# Tuning a nanobody against an Actinomycetota UPF0234 protein

The starting design is a nanobody modelled on UPF0234 protein A7sIIA15_00760 from Actinomycetota. Its CDR1 and CDR2 loops lie against a helix near the target's C-terminus, while CDR3 follows the terminal strand and reaches a charged patch.

Target sequence: MAADASFDVTSKIDRMELDNAINQAIREIDTRFDFKNTGSKIELEGEKVLIEADTEERAKAALDVVKDKMIKRGVSLKHLDAGAPQLSGKIYKIAAPLKEGISTENAKKIAKLVRDEGPKSVKTQIQGDELRVTSKSRDDLQATMAMIKDGGWDFAVQFTNFR

Starting nanobody: QVQLQESGGGLVQAGGSLRLSCTASGRTDGILLMGWFRQAPGKEREFVATVNLLIGTTDYADSVKGRFTISRDNAKNTVYLQMNSLKPEDTAVYYCAAGNNSFPRRPSNYQYWGQGTQVTVSS

The two are predicted to dock like this:
Amino acid sequence: MAADASFDVTSKIDRMELDNAINQAIREIDTRFDFKNTGSKIELEGEKVLIEADTEERAKAALDVVKDKMIKRGVSLKHLDAGAPQLSGKIYKIAAPLKEGISTENAKKIAKLVRDEGPKSVKTQIQGDELRVTSKSRDDLQATMAMIKDGGWDFAVQFTNFR
Amino acid sequence: QVQLQESGGGLVQAGGSLRLSCTASGRTDGILLMGWFRQAPGKEREFVATVNLLIGTTDYADSVKGRFTISRDNAKNTVYLQMNSLKPEDTAVYYCAAGNNSFPRRPSNYQYWGQGTQVTVSS
Repeated sequence: MAADASFDVTSKIDRMELDNAINQAIREIDTRFDFKNTGSKIELEGEKVLIEADTEERAKAALDVVKDKMIKRGVSLKHLDAGAPQLSGKIYKIAAPLKEGISTENAKKIAKLVRDEGPKSVKTQIQGDELRVTSKSRDDLQATMAMIKDGGWDFAVQFTNFR
Repeated sequence: QVQLQESGGGLVQAGGSLRLSCTASGRTDGILLMGWFRQAPGKEREFVATVNLLIGTTDYADSVKGRFTISRDNAKNTVYLQMNSLKPEDTAVYYCAAGNNSFPRRPSNYQYWGQGTQVTVSS
């Protein structure tokens, strides 16, 4: 008997690439003339990106720089939950929490899609903040991975432990 | 164990084209991504392109988008890198890499590596 094939569905940030993206964004803000002497600032503090600027528009522009660097480094913007600029004193601030892990609720949505629309041979199992997908049929796993990739989720998905 | 064999490197004039290939052998049924990194003298190994062998999705470094195309032939366990409009700054040793996950951009995300093939672009 052939052993079952499997992969895990996860939602995980490559932290080195995120750090690189943030550092590139900071360097761009520090060197661009239109941000000079504006109080513009980008920080990664724990699990959130913090942005400050002298105007609402400049805060949004700094956030756009962050997003651009994330895209160029292959870090999905679905990991970034950017709020609207908020005025605090004379400074506009954006807090943008980072999102990781597949919640139980989102895992159930993926499992339901696979059950309702996927091949019958494919089984899913929720494992913490990941979802394991298994089948005796590699072709069915391939079709299922494509279906999950194209599922239109509001959270980022990646595949790991393919075997 | 997986072995990766690159071919297709060489010397080419700026503006020219080369096609690299990489064939995987051994226990290949656990490979999800195959792709290319490159390393110029005195520089760190950098991401070039990758393809998901199951679903065909691709990813490219910004510096090569529109000029390089990665493709796959799963029946032969082979990926190809078509390199067009080559520039002297593309000169490097190009390494094939393979891994079991869909995080494409850093070398540490790949478990298997080829020996590399030299690409030299003259002005």

Numbering is sequential along each chain, without an antibody scheme. Binder Leu32, Leu54 and Ile55 gather around target Met145. Binder Asn100 and Ser102 pair with the target's backbone, and binder Arg106 forms a salt bridge with target Asp14.

All structures and binding effects here are computed rather than measured. Each step mutates the reference, meaning the best nanobody so far.

## Around the C-terminal helix and tail

Is Asp29Tyr + Ile55Gly a gain-of-affinity change?

Result: No, predicted affinity falls sharply. Binder Asp29 only grazes the target, whereas Ile55 rests against target Met145, Ala146 and Lys149. The variant has no reliable pose, but glycine cannot supply that side-chain packing, a plausible cost.

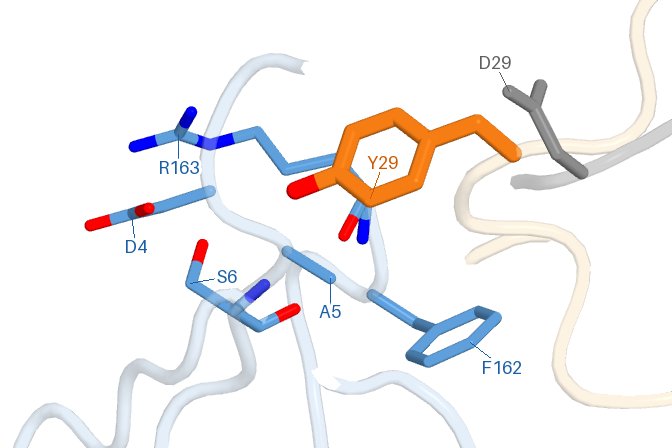
Asp29Tyr overlaid on the reference pose, with the old side chain gray, the new orange, and target residues including Asp4, Phe162 and Arg163 blue. In every panel, a dashed line is a polar contact in that particular model; some don't hold up in repeat predictions, and the text doesn't count them.

What verdict would you give Asp29Val + Asn100Asp?

Result: Unfavourable; predicted binding goes far down. In the reference, binder Asn100 makes backbone hydrogen bonds with target Asn161 and Phe162. A negative charge may be unwelcome there, though the variant cannot be placed confidently and either mutation could be responsible.

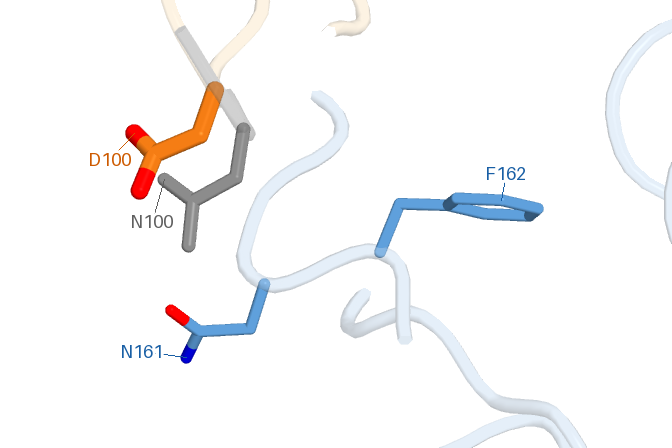
Asn100Asp beside target Asn161 and Phe162.

If we swap in Ile31Val + Leu54Phe + Arg106Asn, does the binder hold on any differently?

Result: Yes, it is predicted to hold on better, and becomes the reference. Binder Phe54 keeps leucine's contacts with target Gln142, Met145 and Phe162 and adds Arg138 and Leu141, suggesting that the ring fills this largely nonpolar patch better. Binder Asn106 replaces the salt bridge to target Asp14 with a hydrogen bond, while binder Val31 stays peripheral. No mutation can take sole credit.

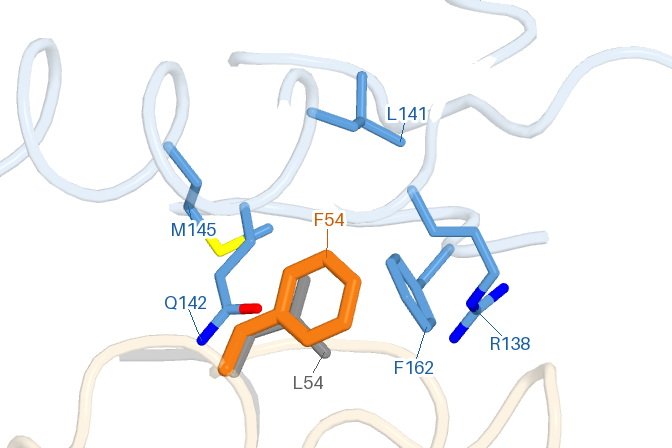
Leu54Phe among target Arg138, Leu141, Gln142, Met145 and Phe162.

Does Leu32Val + Phe54Ser + Ile55Lys gain affinity?

Result: No, it greatly reduces predicted affinity. All three original side chains touch target Met145. No dependable pose emerges, but shrinking two and charging the third probably dismantles a hydrophobic cluster.

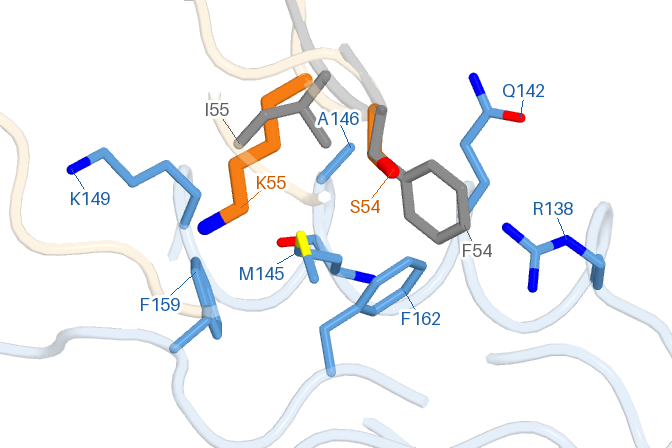
Phe54Ser + Ile55Lys overlaid on the reference pose, near target Gln142, Met145 and Lys149.

How would you judge Leu32Ala + Phe54Tyr + Ile55Leu?

Result: Unfavourable; computed binding drops steeply. Binder Ala32 no longer reaches target Met145, and binder Tyr54 hydrogen-bonds to target Arg138 but leaves Leu141. Binder Leu55 keeps isoleucine's partners and adds target Phe159. Elsewhere, backbone hydrogen bonds to target Arg138 and Phe162 disappear, as does packing against Thr160, so the altered cluster may unsettle neighbouring loops.

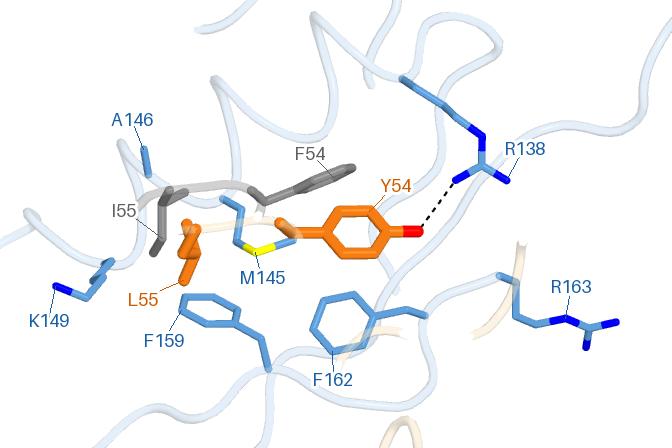
Phe54Tyr + Ile55Leu near target Arg138, Met145, Lys149 and Phe159.

With Leu32Ser + Asn100Gly + Pro107Ala, does the binder's grip change?

Result: Yes, its predicted hold is much weaker. Binder Pro107 has no steady target contact, but Leu32 and Asn100 both meet target Phe162. Serine removes nonpolar surface, and the other mutations may loosen CDR3, although there is no trustworthy pose to confirm this.

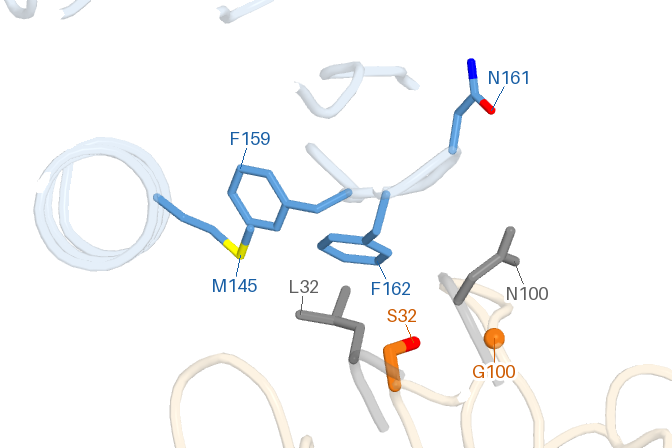
Leu32Ser + Asn100Gly near target Met145, Asn161 and Phe162.

Is Phe54Ile + Ile55Asn an affinity gain?

Result: No, modelled affinity is far lower. The mutations remove the ring lying against target Leu141 and Met145 and put a polar amide where isoleucine meets target Ala146. Poorer hydrophobic packing is a reasonable guess, with the variant's placement uncertain.

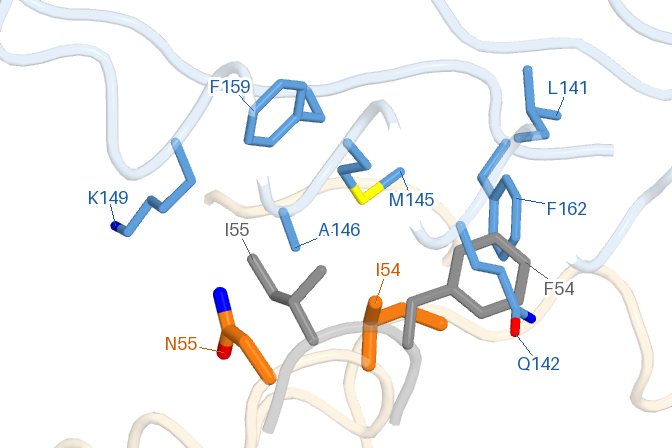
Phe54Ile + Ile55Asn near target Leu141, Met145 and Ala146.

What is your verdict on Gly30Arg + Leu32Ile?

Result: Unfavourable; predicted binding falls a long way. Binder Arg30 merely brushes target Phe162 and Arg163. Binder Ile32 keeps target Phe162 but loses Met145. Isoleucine branches closer to the backbone than leucine, so shape may matter here, though the arginine could share the blame.

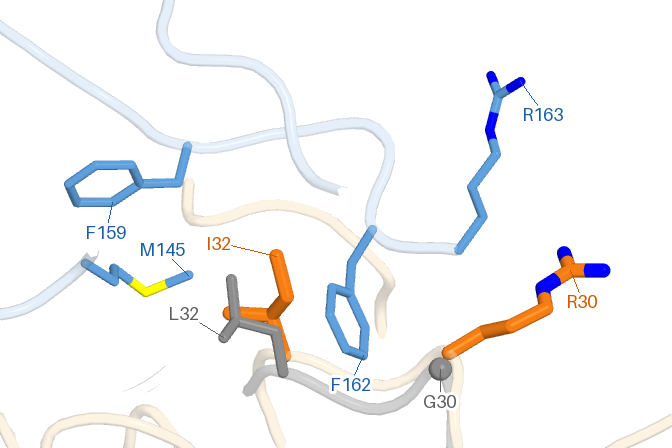
Gly30Arg + Leu32Ile near target Met145, Phe162 and Arg163.

## The charged patch and the helix face

If we introduce Leu33Ile + Arg105Tyr, does the binder hold on differently?

Result: Yes, its predicted hold improves, making this the reference. Binder Tyr105 keeps arginine's packing against target Glu17, Arg73 and Gly74 but loses the hydrogen bond to the Lys72 backbone. Binder Asn106 now also touches target Glu17. Removing a positive charge near target Lys72 and Arg73 may help. Binder position 33 makes no steady contact either way, but could act indirectly.

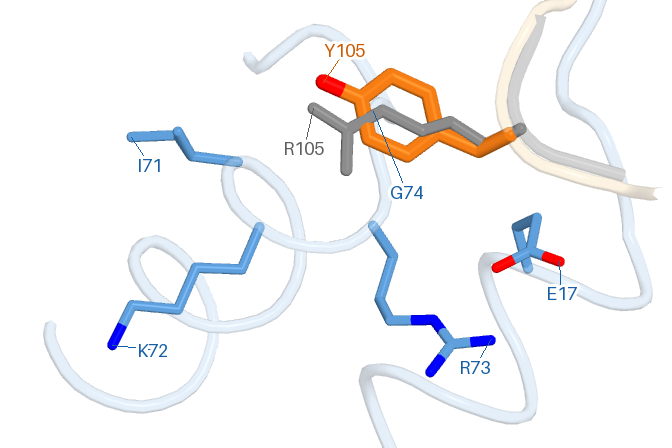
Arg105Tyr beside target Glu17, Lys72, Arg73 and Gly74.

Does Asp29Gln + Phe54Thr + Thr57Trp raise affinity?

Result: No, predicted affinity declines heavily. Binder Gln29 preserves a backbone hydrogen bond to target Arg138, and binder Trp57, like threonine, only skims target Lys149. The smaller Thr54 is the likelier cause, losing target Leu141 and Phe162. CDR3 also loses packing against target Thr10 and Glu17.

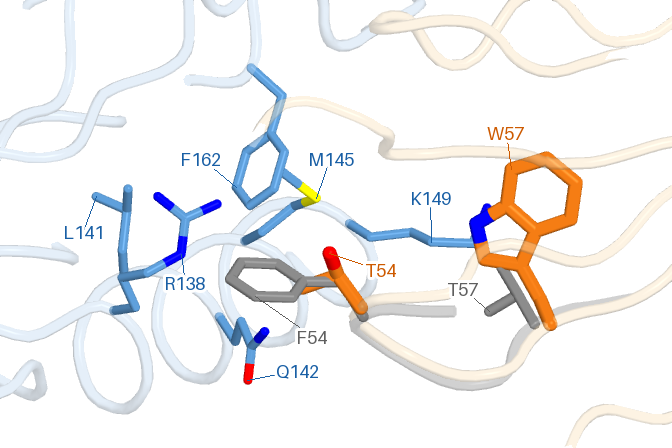
Phe54Thr + Thr57Trp near target Leu141, Met145, Lys149 and Phe162.

How would you rate Phe54Glu + Ser102Leu + Asn109Tyr?

Result: Unfavourable; expected binding is much weaker. Glutamate brings charge to the hydrophobic cluster, leucine lacks the hydroxyl that bonds to target Phe159's backbone, and tyrosine replaces an amide bonded to target Asp14. Any could hurt, and no credible pose distinguishes them.

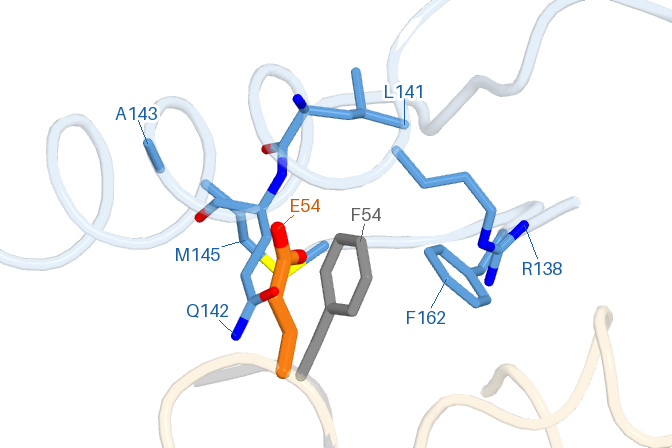
Phe54Glu overlaid on the reference pose, among target Arg138, Leu141, Met145 and Phe162.

Does swapping in Val31Ile + Asn106Arg alter the hold?

Result: Yes, the modelled hold weakens greatly. Both mutations restore starting residues. Binder position 31 still just grazes target Phe162. Binder Arg106 regains its salt bridge with target Asp14 and touches Met16 instead of Glu17, while binder Asn109 loses its hydrogen bond to that aspartate. Two compact amides may suit this site better than a long charged side chain.

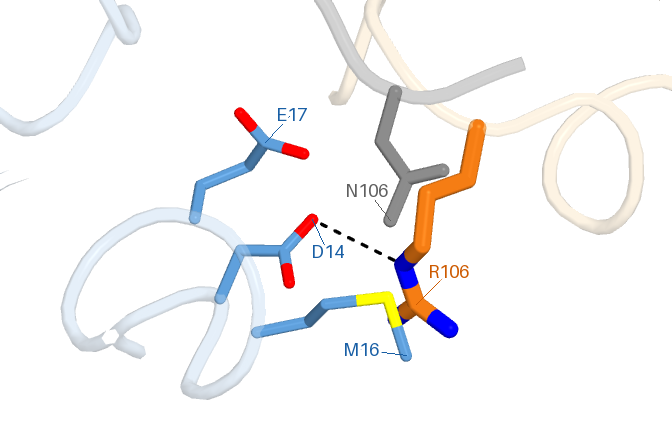
Asn106Arg beside target Asp14, Met16 and Glu17.

## The terminal strand and the interface rim

Is Gly30Ile + Asn100Phe a gain-of-affinity pair?

Result: No, it cuts predicted affinity severely. Binder position 30 loses its faint contact with target Phe162, and binder position 100 loses its backbone pairing with the same residue. A bulky side chain may disrupt that pairing by shifting the loop.

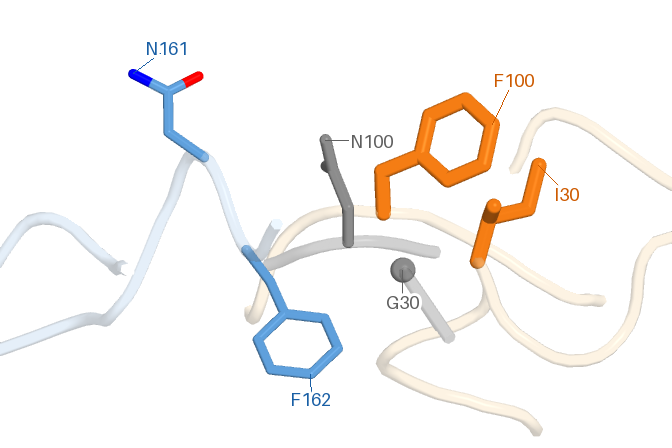
Gly30Ile + Asn100Phe near target Asn161 and Phe162.

What verdict does Thr57Ser + Pro104Tyr deserve?

Result: Favourable; predicted binding goes up, and both mutations join the reference. Binder Ser57 settles against target Lys149, which threonine hardly reaches. Binder Tyr104 brushes target Gly74, where proline has no steady contact, while binder Tyr105 loses that glycine. A closer rim fit or a freer CDR3 might contribute, but these small changes do not clearly explain the gain.

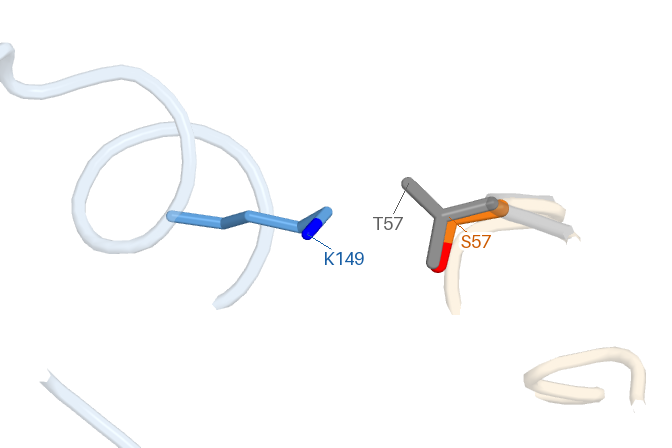
Thr57Ser beside target Lys149.

If we swap in Ile55Thr + Ser102Asp, is the grip any different?

Result: Yes, it is predicted to be far weaker. Threonine offers target Met145 and Ala146 less nonpolar surface, and charged aspartate cannot donate a hydrogen bond to target Phe159's backbone as serine can. Both explanations are tentative because the pose is unresolved.

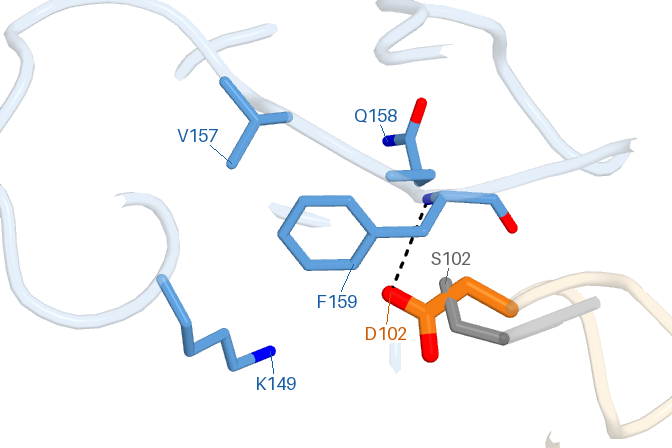
Ser102Asp near target Lys149, Val157, Gln158 and Phe159.

Does Gly30Leu + Asn100Leu increase affinity?

Result: No, computed affinity drops sharply. Binder Leu30 stays marginal, while Leu100 loses the backbone bonds to target Asn161 and Phe162. Binder Phe54 gains target Arg138, but binder Phe103 leaves target Thr10 and binder Asn106 loses its hydrogen bond to target Asp14, suggesting a disturbance along CDR3.

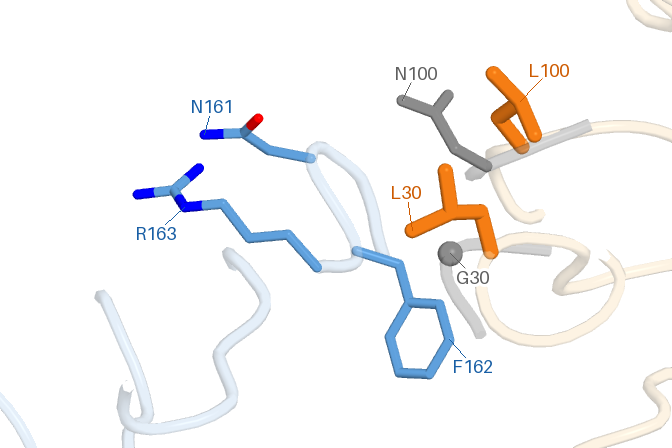
Gly30Leu + Asn100Leu near target Asn161, Phe162 and Arg163.

What would you conclude about Asn101Ile + Ser102Ile?

Result: Unfavourable; predicted binding is greatly reduced. Binder Ile101 loses target Thr160, and binder Ile102 trades the hydrogen bonds to target Phe159 for packing against Lys12, Gln158 and Thr160. CDR3 gains other contacts, but binder Asp29, Leu32 and Ser57 lose links to the target helix. The added packing apparently cannot replace the strand pairing.

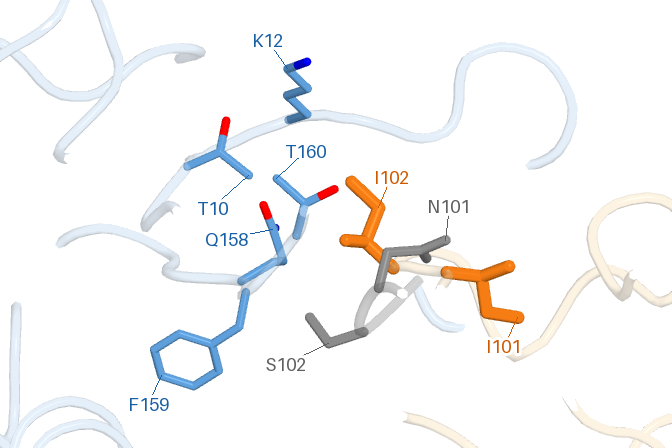
Asn101Ile + Ser102Ile near target Lys12, Gln158, Phe159 and Thr160.

## The whole interface

The best design carries Ile31Val + Leu33Ile + Leu54Phe + Thr57Ser + Pro104Tyr + Arg105Tyr + Arg106Asn. It has a confidently modelled interface and is predicted to bind far better than the start.

Final nanobody: QVQLQESGGGLVQAGGSLRLSCTASGRTDGVLIMGWFRQAPGKEREFVATVNLFIGSTDYADSVKGRFTISRDNAKNTVYLQMNSLKPEDTAVYYCAAGNNSFYYNPSNYQYWGQGTQVTVSS

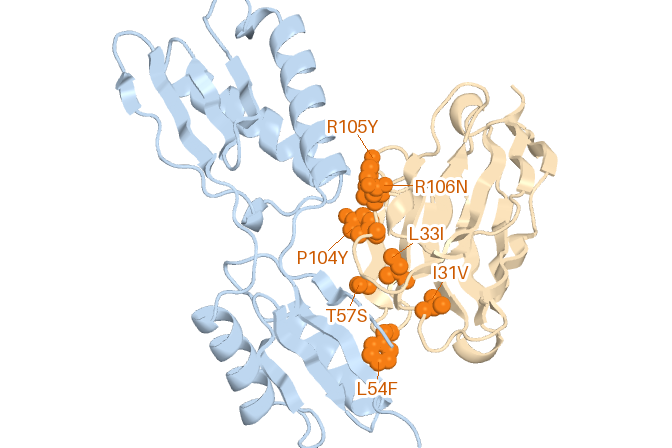
The final complex, with the target pale blue, the binder pale orange and side chains that differ from the start as orange spheres.

The predictions favour a hydrophobic cluster of binder Leu32, Phe54 and Ile55 around target Met145. Along the terminal strand and tail, they favour small, neutral, polar residues at binder positions 100 to 102, preserving backbone pairing, with the unmutated Phe103 packing alongside.

At the charged patch, they favour the amides of binder Asn106 and Asn109 facing target Asp14, and the neutral ring of binder Tyr105 against target Glu17 and Arg73. At the rim, binder Ser57 meets target Lys149, and binder Asp62 forms a salt bridge with target Lys72.

Because every step combines mutations, these single-position preferences remain inferences. Taken together, the predictions argue against shrinking the hydrophobic cluster, making it polar, or placing bulk or negative charge at binder positions 100 and 102.